# A nanobody against bleomycin resistance protein

Target, bleomycin resistance protein from Streptomyces: MTPDFHRTVPVFRIFDVAKAHEFYLDYLGCTVDWEHRFEPGMPLYTQVSRGDLVLHLSEHHGDATPGSAVYTELSGVRALHAELAGKNYPYLRPGLEQDEIGTSFTLTDPFGNRLRFNEPGAAAQPSDGAPATGTCG

Starting nanobody, numbered sequentially rather than by an antibody scheme: QVQLQESGGGLVQPGGSLRLSCAASGDVYSIAVVGWYRQSPGKQRELVATILPFGTTDHVYSVKGRFTISRENAKNAWYLQMNSLKPEDTGVYYCHALTSGGEESWGQGTQVTVSS

Predicted structure:
Amino acid sequence: MTPDFHRTVPVFRIFDVAKAHEFYLDYLGCTVDWEHRFEPGMPLYTQVSRGDLVLHLSEHHGDATPGSAVYTELSGVRALHAELAGKNYPYLRPGLEQDEIGTSFTLTDPFGNRLRFNEPGAAAQPSDGAPATGTCG
Amino acid sequence: QVQLQESGGGLVQPGGSLRLSCAASGDVYSIAVVGWYRQSPGKQRELVATILPFGTTDHVYSVKGRFTISRENAKNAWYLQMNSLKPEDTGVYYCHALTSGGEESWGQGTQVTVSS
């Protein structure tokens, strides 16, 4: 039987729901898919998403350690960066980085969790395939 | 989509035990949070117990020490072991799931009656 992986969902430790909503919803543009709290005042466990970016955010001390990181590949990283730069979020304004891996930037949430967004570089694919045969371009 | 089906309810005397089962089918890999709810006649449905993706469980105070939620991943099944049953535990018990697609799923319910 070959393993059949279906979904990987990063879990981030959070300590303040209002600050988490400010960062993930108002700034990063995620929506809340659901929230779970066993009773009022107990720790939150919630799913937020934007497109295929799906995250769990947990106030439970055993679910995750603060300072976790995720790496996400996407199309349109410059558009996302420009969108975020147009918002008035009071903390950091991340810079775009471009190298042989691609174009990327990193966000840090209020709890030290990091999200690195990268759009892979197109040059890494065609450098091998046709240097002599289709050298136009 | 996820479909949930409960079983294991019935009539039991005070002090007795029952084990409820919730079997999931469909997109079972999307299931994140599972809970058991109950509803007495004429009352609102109340949360009884939950289990989170990493195994953290919670139980409402009135059943703590008597009920235990658990899961069996190989069968895509969740259980509510109910010991030391009391007449106030009577009601319809529902399995509930929160999924990564953002939808809730509910089972049809199973009747638990604790009576002489």

Every structure and outcome here is a computed prediction, with no laboratory measurement behind it.

## The loops around the target's Trp34 and Tyr45

The binder's Val33, in CDR1, rests against the target's Trp34 and His36, while its Thr99, in CDR3, makes a backbone hydrogen bond to that tryptophan. Do p.Val33Ala and p.Thr99Ser together help or hurt predicted binding? They hurt it badly, leaving no reliable placement for the nanobody. Both remove carbon, so lost packing is plausible, but neither can be blamed alone.

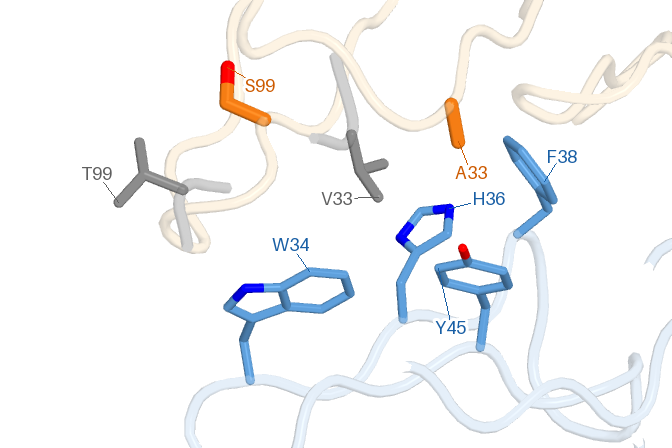
The p.Val33Ala and p.Thr99Ser sites, with old side chains gray, new ones orange, and the target's Trp34, His36, Phe38 and Tyr45 blue. Here and below, any dashes link polar atoms that lie close in one sampled model; the text counts only contacts that most of the models share.

The binder's Pro53, in CDR2, lies against the target's Tyr45. Does p.Pro53Trp weaken or strengthen the modelled grip? It weakens it greatly, and the complex becomes uncertain. The bulky indole may not fit, or the loop may need proline's rigidity.

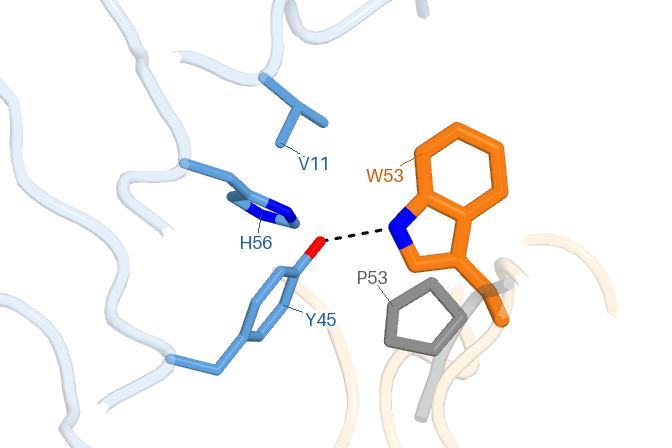
The p.Pro53Trp site with the target's Val11, Tyr45 and His56.

Next to that proline, the binder's Phe54 contacts the target's Val11 and Asp63. Is a variant with p.Pro53Phe and p.Phe54Leu predicted to bind more strongly? No, it appears far weaker, with no dependable binding mode. Again a large aromatic replaces proline, although the leucine could also contribute.

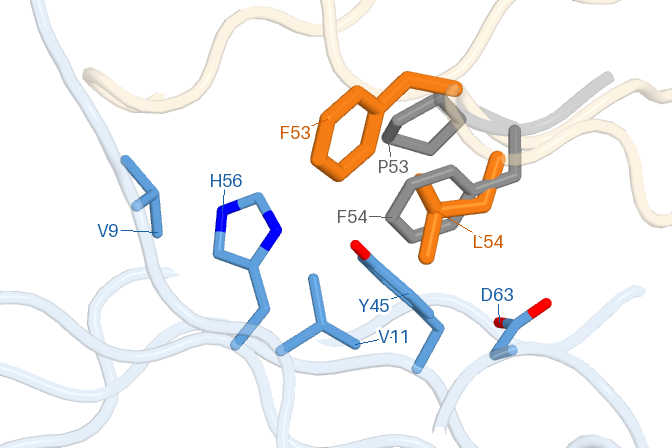
The p.Pro53Phe and p.Phe54Leu sites with the target's Val11, Tyr45, His56 and Asp63.

In CDR3, the binder's Gly101 grazes the target's Gln47, and its Gly102 brushes the target's Asp33, Trp34 and Gln47. Do p.Gly101Pro and p.Gly102Arg reduce predicted affinity? Yes, sharply, and no trustworthy contacts emerge. Glycine allows backbone angles that other residues resist, so the pair may distort the loop.

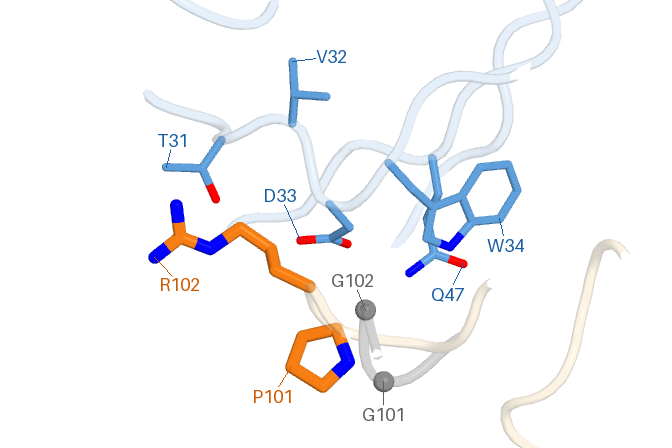
The p.Gly101Pro and p.Gly102Arg sites with the target's Asp33, Trp34 and Gln47.

What about p.Gly102Leu alone, at the second of those lightly touching glycines: does it help or hurt? It hurts predicted binding severely, leaving the nanobody's position unresolved. This single mutation suggests that position 102 needs glycine's small size or flexibility.

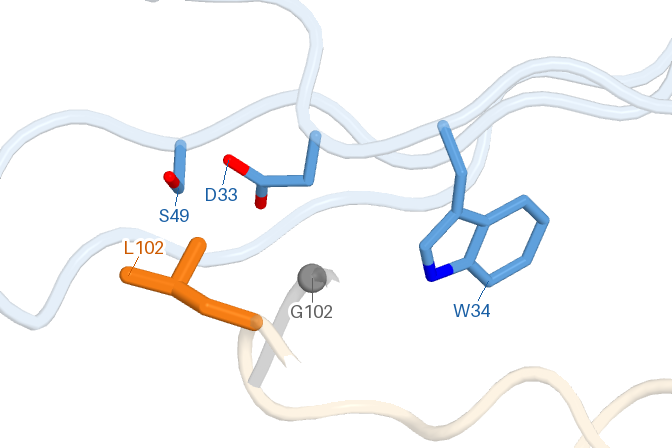
The p.Gly102Leu site with the target's Asp33, Trp34 and Ser49.

## CDR1 and the patch around the target's Phe38

The binder's Tyr29 leans on the target's His6. Does p.Tyr29Lys loosen or tighten the predicted hold? It loosens it greatly, and no convincing complex forms. A flexible, charged chain is probably a poor substitute for a flat ring against histidine.

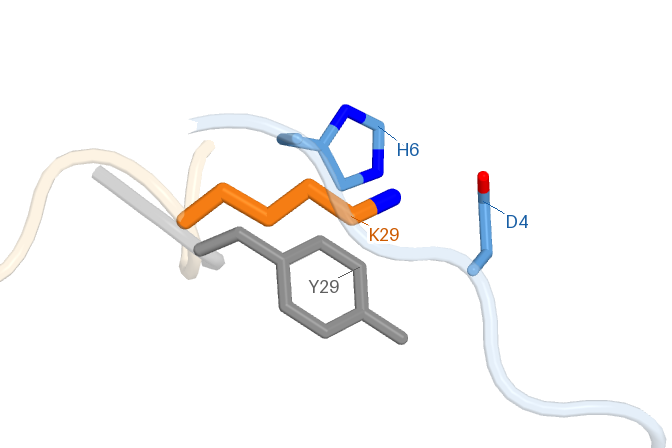
The p.Tyr29Lys site with the target's Asp4 and His6.

The parent, meaning the best design so far, is still the starting nanobody, whose Ala32 touches the target's Trp34. Is the p.Ala32Val variant predicted to bind more strongly? Yes, and it becomes the parent.

Valine keeps the tryptophan contact and reaches the target's His56. Elsewhere, the binder's Tyr29 gains a backbone hydrogen bond to the target's Arg7, while the binder's Val33 loses contact with the tryptophan. The two extra methyl groups probably fill spare room and shift CDR1 a little.

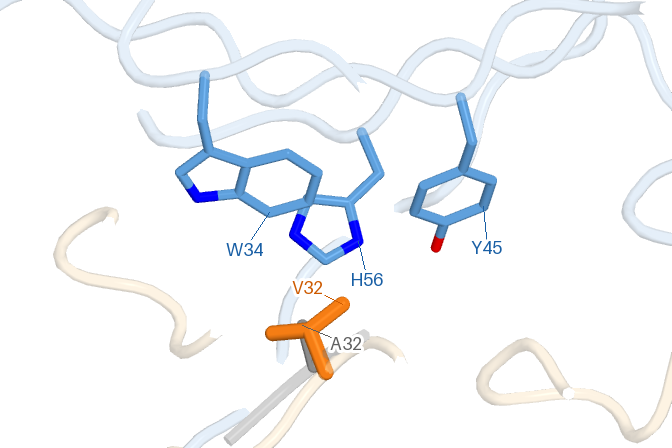
The p.Ala32Val site with the target's Trp34, Tyr45 and His56.

The binder's Asp58, in CDR2, sits against the target's Phe38, and its Gly101 now skims the target's Trp34. Do p.Asp58Pro and p.Gly101Asn lower computed affinity? Yes, steeply, with no credible bound arrangement. Proline removes a backbone hydrogen bond donor and may disturb the local fold, but the trial cannot separate the two mutations.

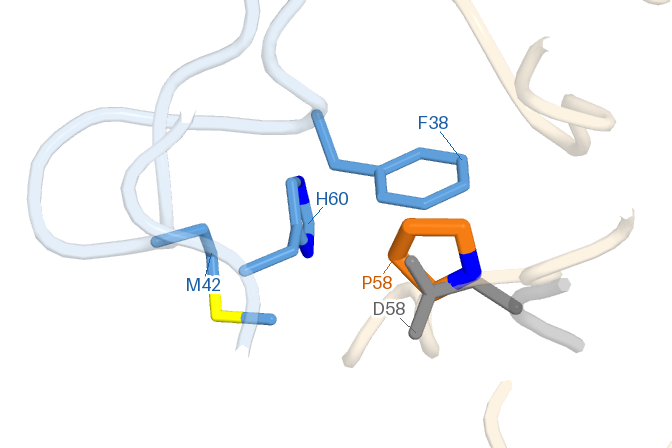
The p.Asp58Pro site with the target's Phe38, Met42 and His60.

Take that same aspartate along with the binder's Val33, which now rests only on the target's His36. Do p.Val33Ile and p.Asp58Glu help or hurt predicted binding? They help, and both are carried forward.

Isoleucine keeps the histidine contact, and glutamate touches the target's Met42 as well as Phe38, though the binder's Val32 lets go of the target's His56. Each side chain gains one carbon, which may give a closer fit, but either could be responsible.

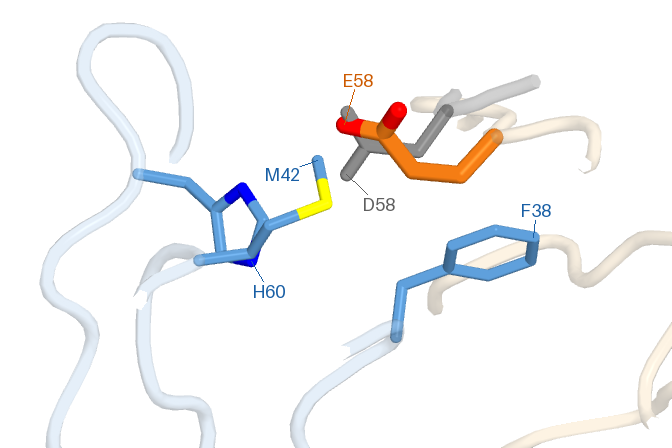
The p.Asp58Glu site with the target's Phe38, Met42 and His60.

## CDR3 beside the target's Arg7 and Trp34

The binder's Ser100 makes backbone hydrogen bonds to the target's Trp34 and Gln47, and its Phe54 still meets the target's Val11 and Asp63. Do p.Phe54Met and p.Ser100Asp weaken or strengthen the modelled grip? They strengthen it, and both join the parent.

Methionine keeps the ring's partners. Aspartate retains the backbone bonds, settles against the target's Arg7 and forms a salt bridge with it. Opposite charges offer a tempting explanation, but two things have changed at once.

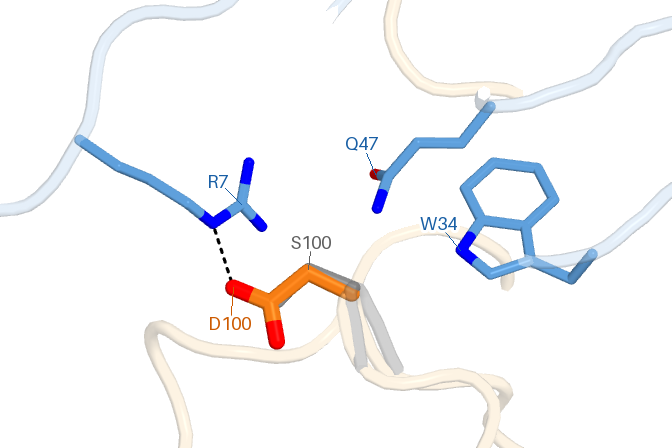
The p.Ser100Asp site with the target's Arg7, Trp34 and Gln47.

Now p.Asp100Thr puts a neutral side chain in place of that arginine's charged partner. Is this variant predicted to bind more strongly? No, it appears comparable, and the parent keeps aspartate.

Threonine preserves the backbone bonds and the packing against the target's Arg7 without the salt bridge. The charge therefore seems dispensable, and the previous gain may come from that packing, from the binder's Met54, or from both.

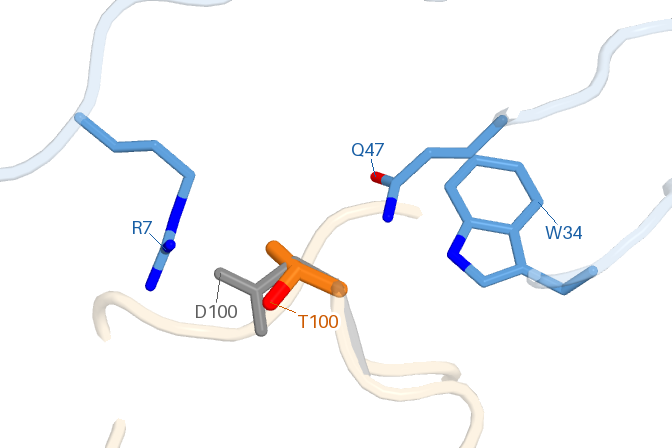
The p.Asp100Thr site with the target's Arg7, Trp34 and Gln47.

In this parent, Ile33 contacts the target's Trp34 and His36, and Leu98 of CDR3 presses on the same tryptophan. Do p.Ile33Tyr and p.Leu98Asp reduce expected affinity? Yes, drastically, and the binder cannot be placed with confidence. Tyrosine may crowd the site, and aspartate may bury a charge where a hydrophobic side chain sat.

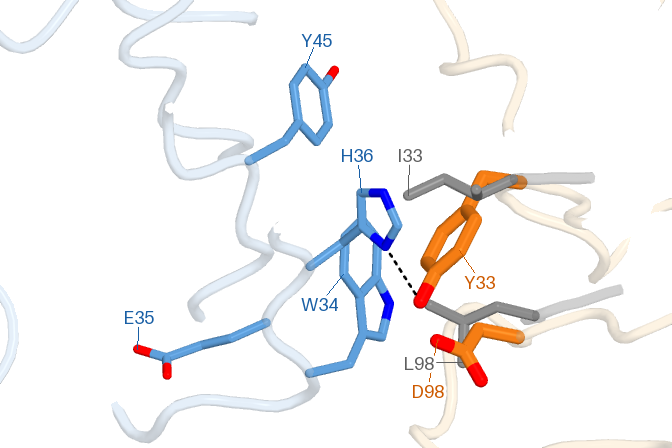
The p.Ile33Tyr and p.Leu98Asp sites with the target's Trp34, Glu35, His36 and Tyr45.

The binder's Gly101 still has only a glancing contact with the target's Trp34. Does p.Gly101Arg help or hurt predicted binding? Neither, so glycine stays. Arginine makes equally little contact and probably points toward solvent. Glycine thus seems unnecessary here, although proline or asparagine need not behave like arginine.

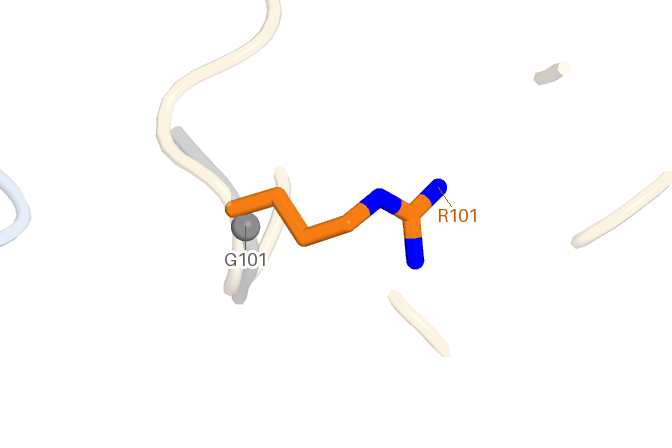
The p.Gly101Arg site, with no target residue near enough to be drawn.

## CDR2 along the target's Tyr45 and His60

The binder's Leu52 nestles among the target's His36, Tyr45 and His60, while its Gly101 skims the target's Trp34. Do p.Leu52Thr and p.Gly101Met weaken or strengthen the computed grip? They weaken it greatly.

Threonine retains just a faint touch on the target's His36, and methionine finds no lasting partner. Since position 101 accepts arginine, losing leucine's hydrophobic reach is the likelier cause, though it is not tested alone.

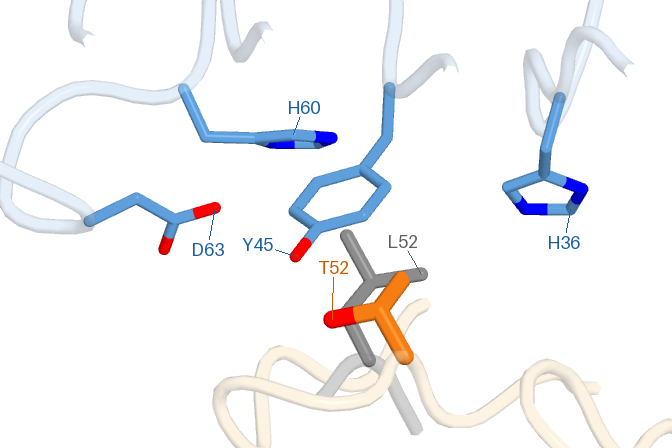
The p.Leu52Thr site with the target's His36, Tyr45, His60 and Asp63.

Return to the binder's Pro53, lying against the target's Tyr45. Is the p.Pro53Ser variant predicted to bind more strongly? No, it appears weaker. Serine hardly reaches the tyrosine. With both small and large replacements losing ground, proline's compact ring and fixed backbone seem particularly well suited here.

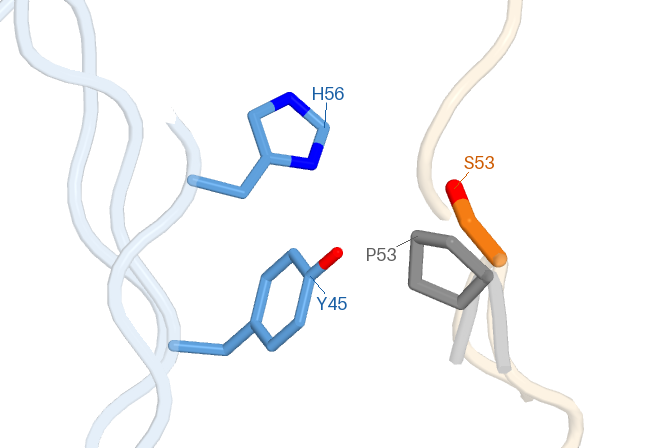
The p.Pro53Ser site with the target's Tyr45 and His56.

The binder's Glu58 now contacts the target's Phe38 and His60. Does p.Glu58Asp, which restores the original residue, reduce predicted affinity? No, it seems steady, and the parent stands.

Aspartate keeps only the phenylalanine contact, so glutamate's extra reach appears to matter little. That points to the binder's Ile33 as the likelier source of their shared gain, though the parent has changed since then.

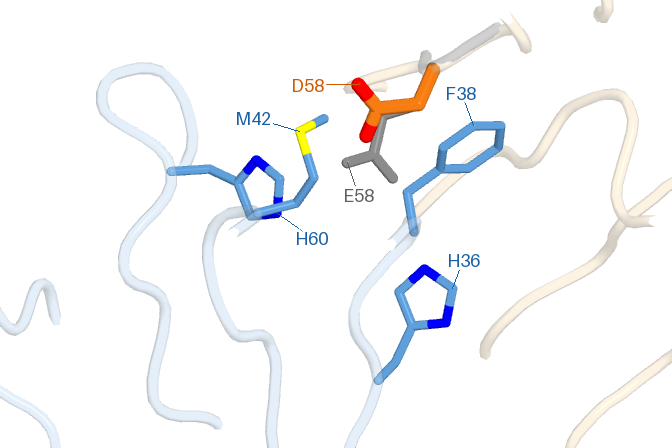
The p.Glu58Asp site with the target's His36, Phe38, Met42 and His60.

## The whole interface

The best design carries p.Ala32Val, p.Val33Ile, p.Phe54Met, p.Asp58Glu and p.Ser100Asp. It has a confidently modelled interface and is predicted to bind far better than the starting nanobody.

Its sequence: QVQLQESGGGLVQPGGSLRLSCAASGDVYSIVIVGWYRQSPGKQRELVATILPMGTTEHVYSVKGRFTISRENAKNAWYLQMNSLKPEDTGVYYCHALTDGGEESWGQGTQVTVSS

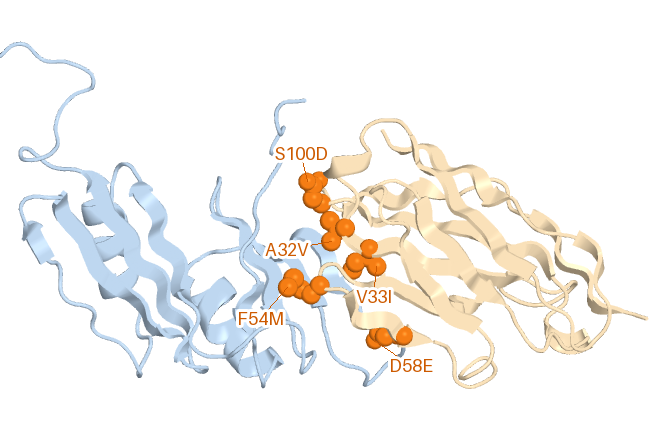
The final complex, with the target pale blue, the binder pale orange and the side chains that differ from the start as orange spheres.

So what does this target want? The predictions favor medium-sized hydrophobic side chains against its aromatic residues. The binder's Val32, Ile33 and Leu98 cover the target's Trp34, while the binder's Leu52 and Pro53 meet the target's Tyr45. The target's Phe38 is held by the binder's Leu47, Thr50 and Val60, all untested, and by either acidic residue at 58.

Elsewhere on the binder, the predictions favor tyrosine at 29 and glycine at 102, and accept methionine at 54. Position 100 can be aspartate or threonine, both of which lie against the target's Arg7 and preserve CDR3's backbone hydrogen bonds.

They disfavor replacing the binder's Pro53, putting lysine at 29 or adding bulk at 102. Less certainly, because the mutations come in pairs, they also disfavor a much smaller or larger residue at 33, a short polar one at 52, proline at 58 and a negative charge at 98.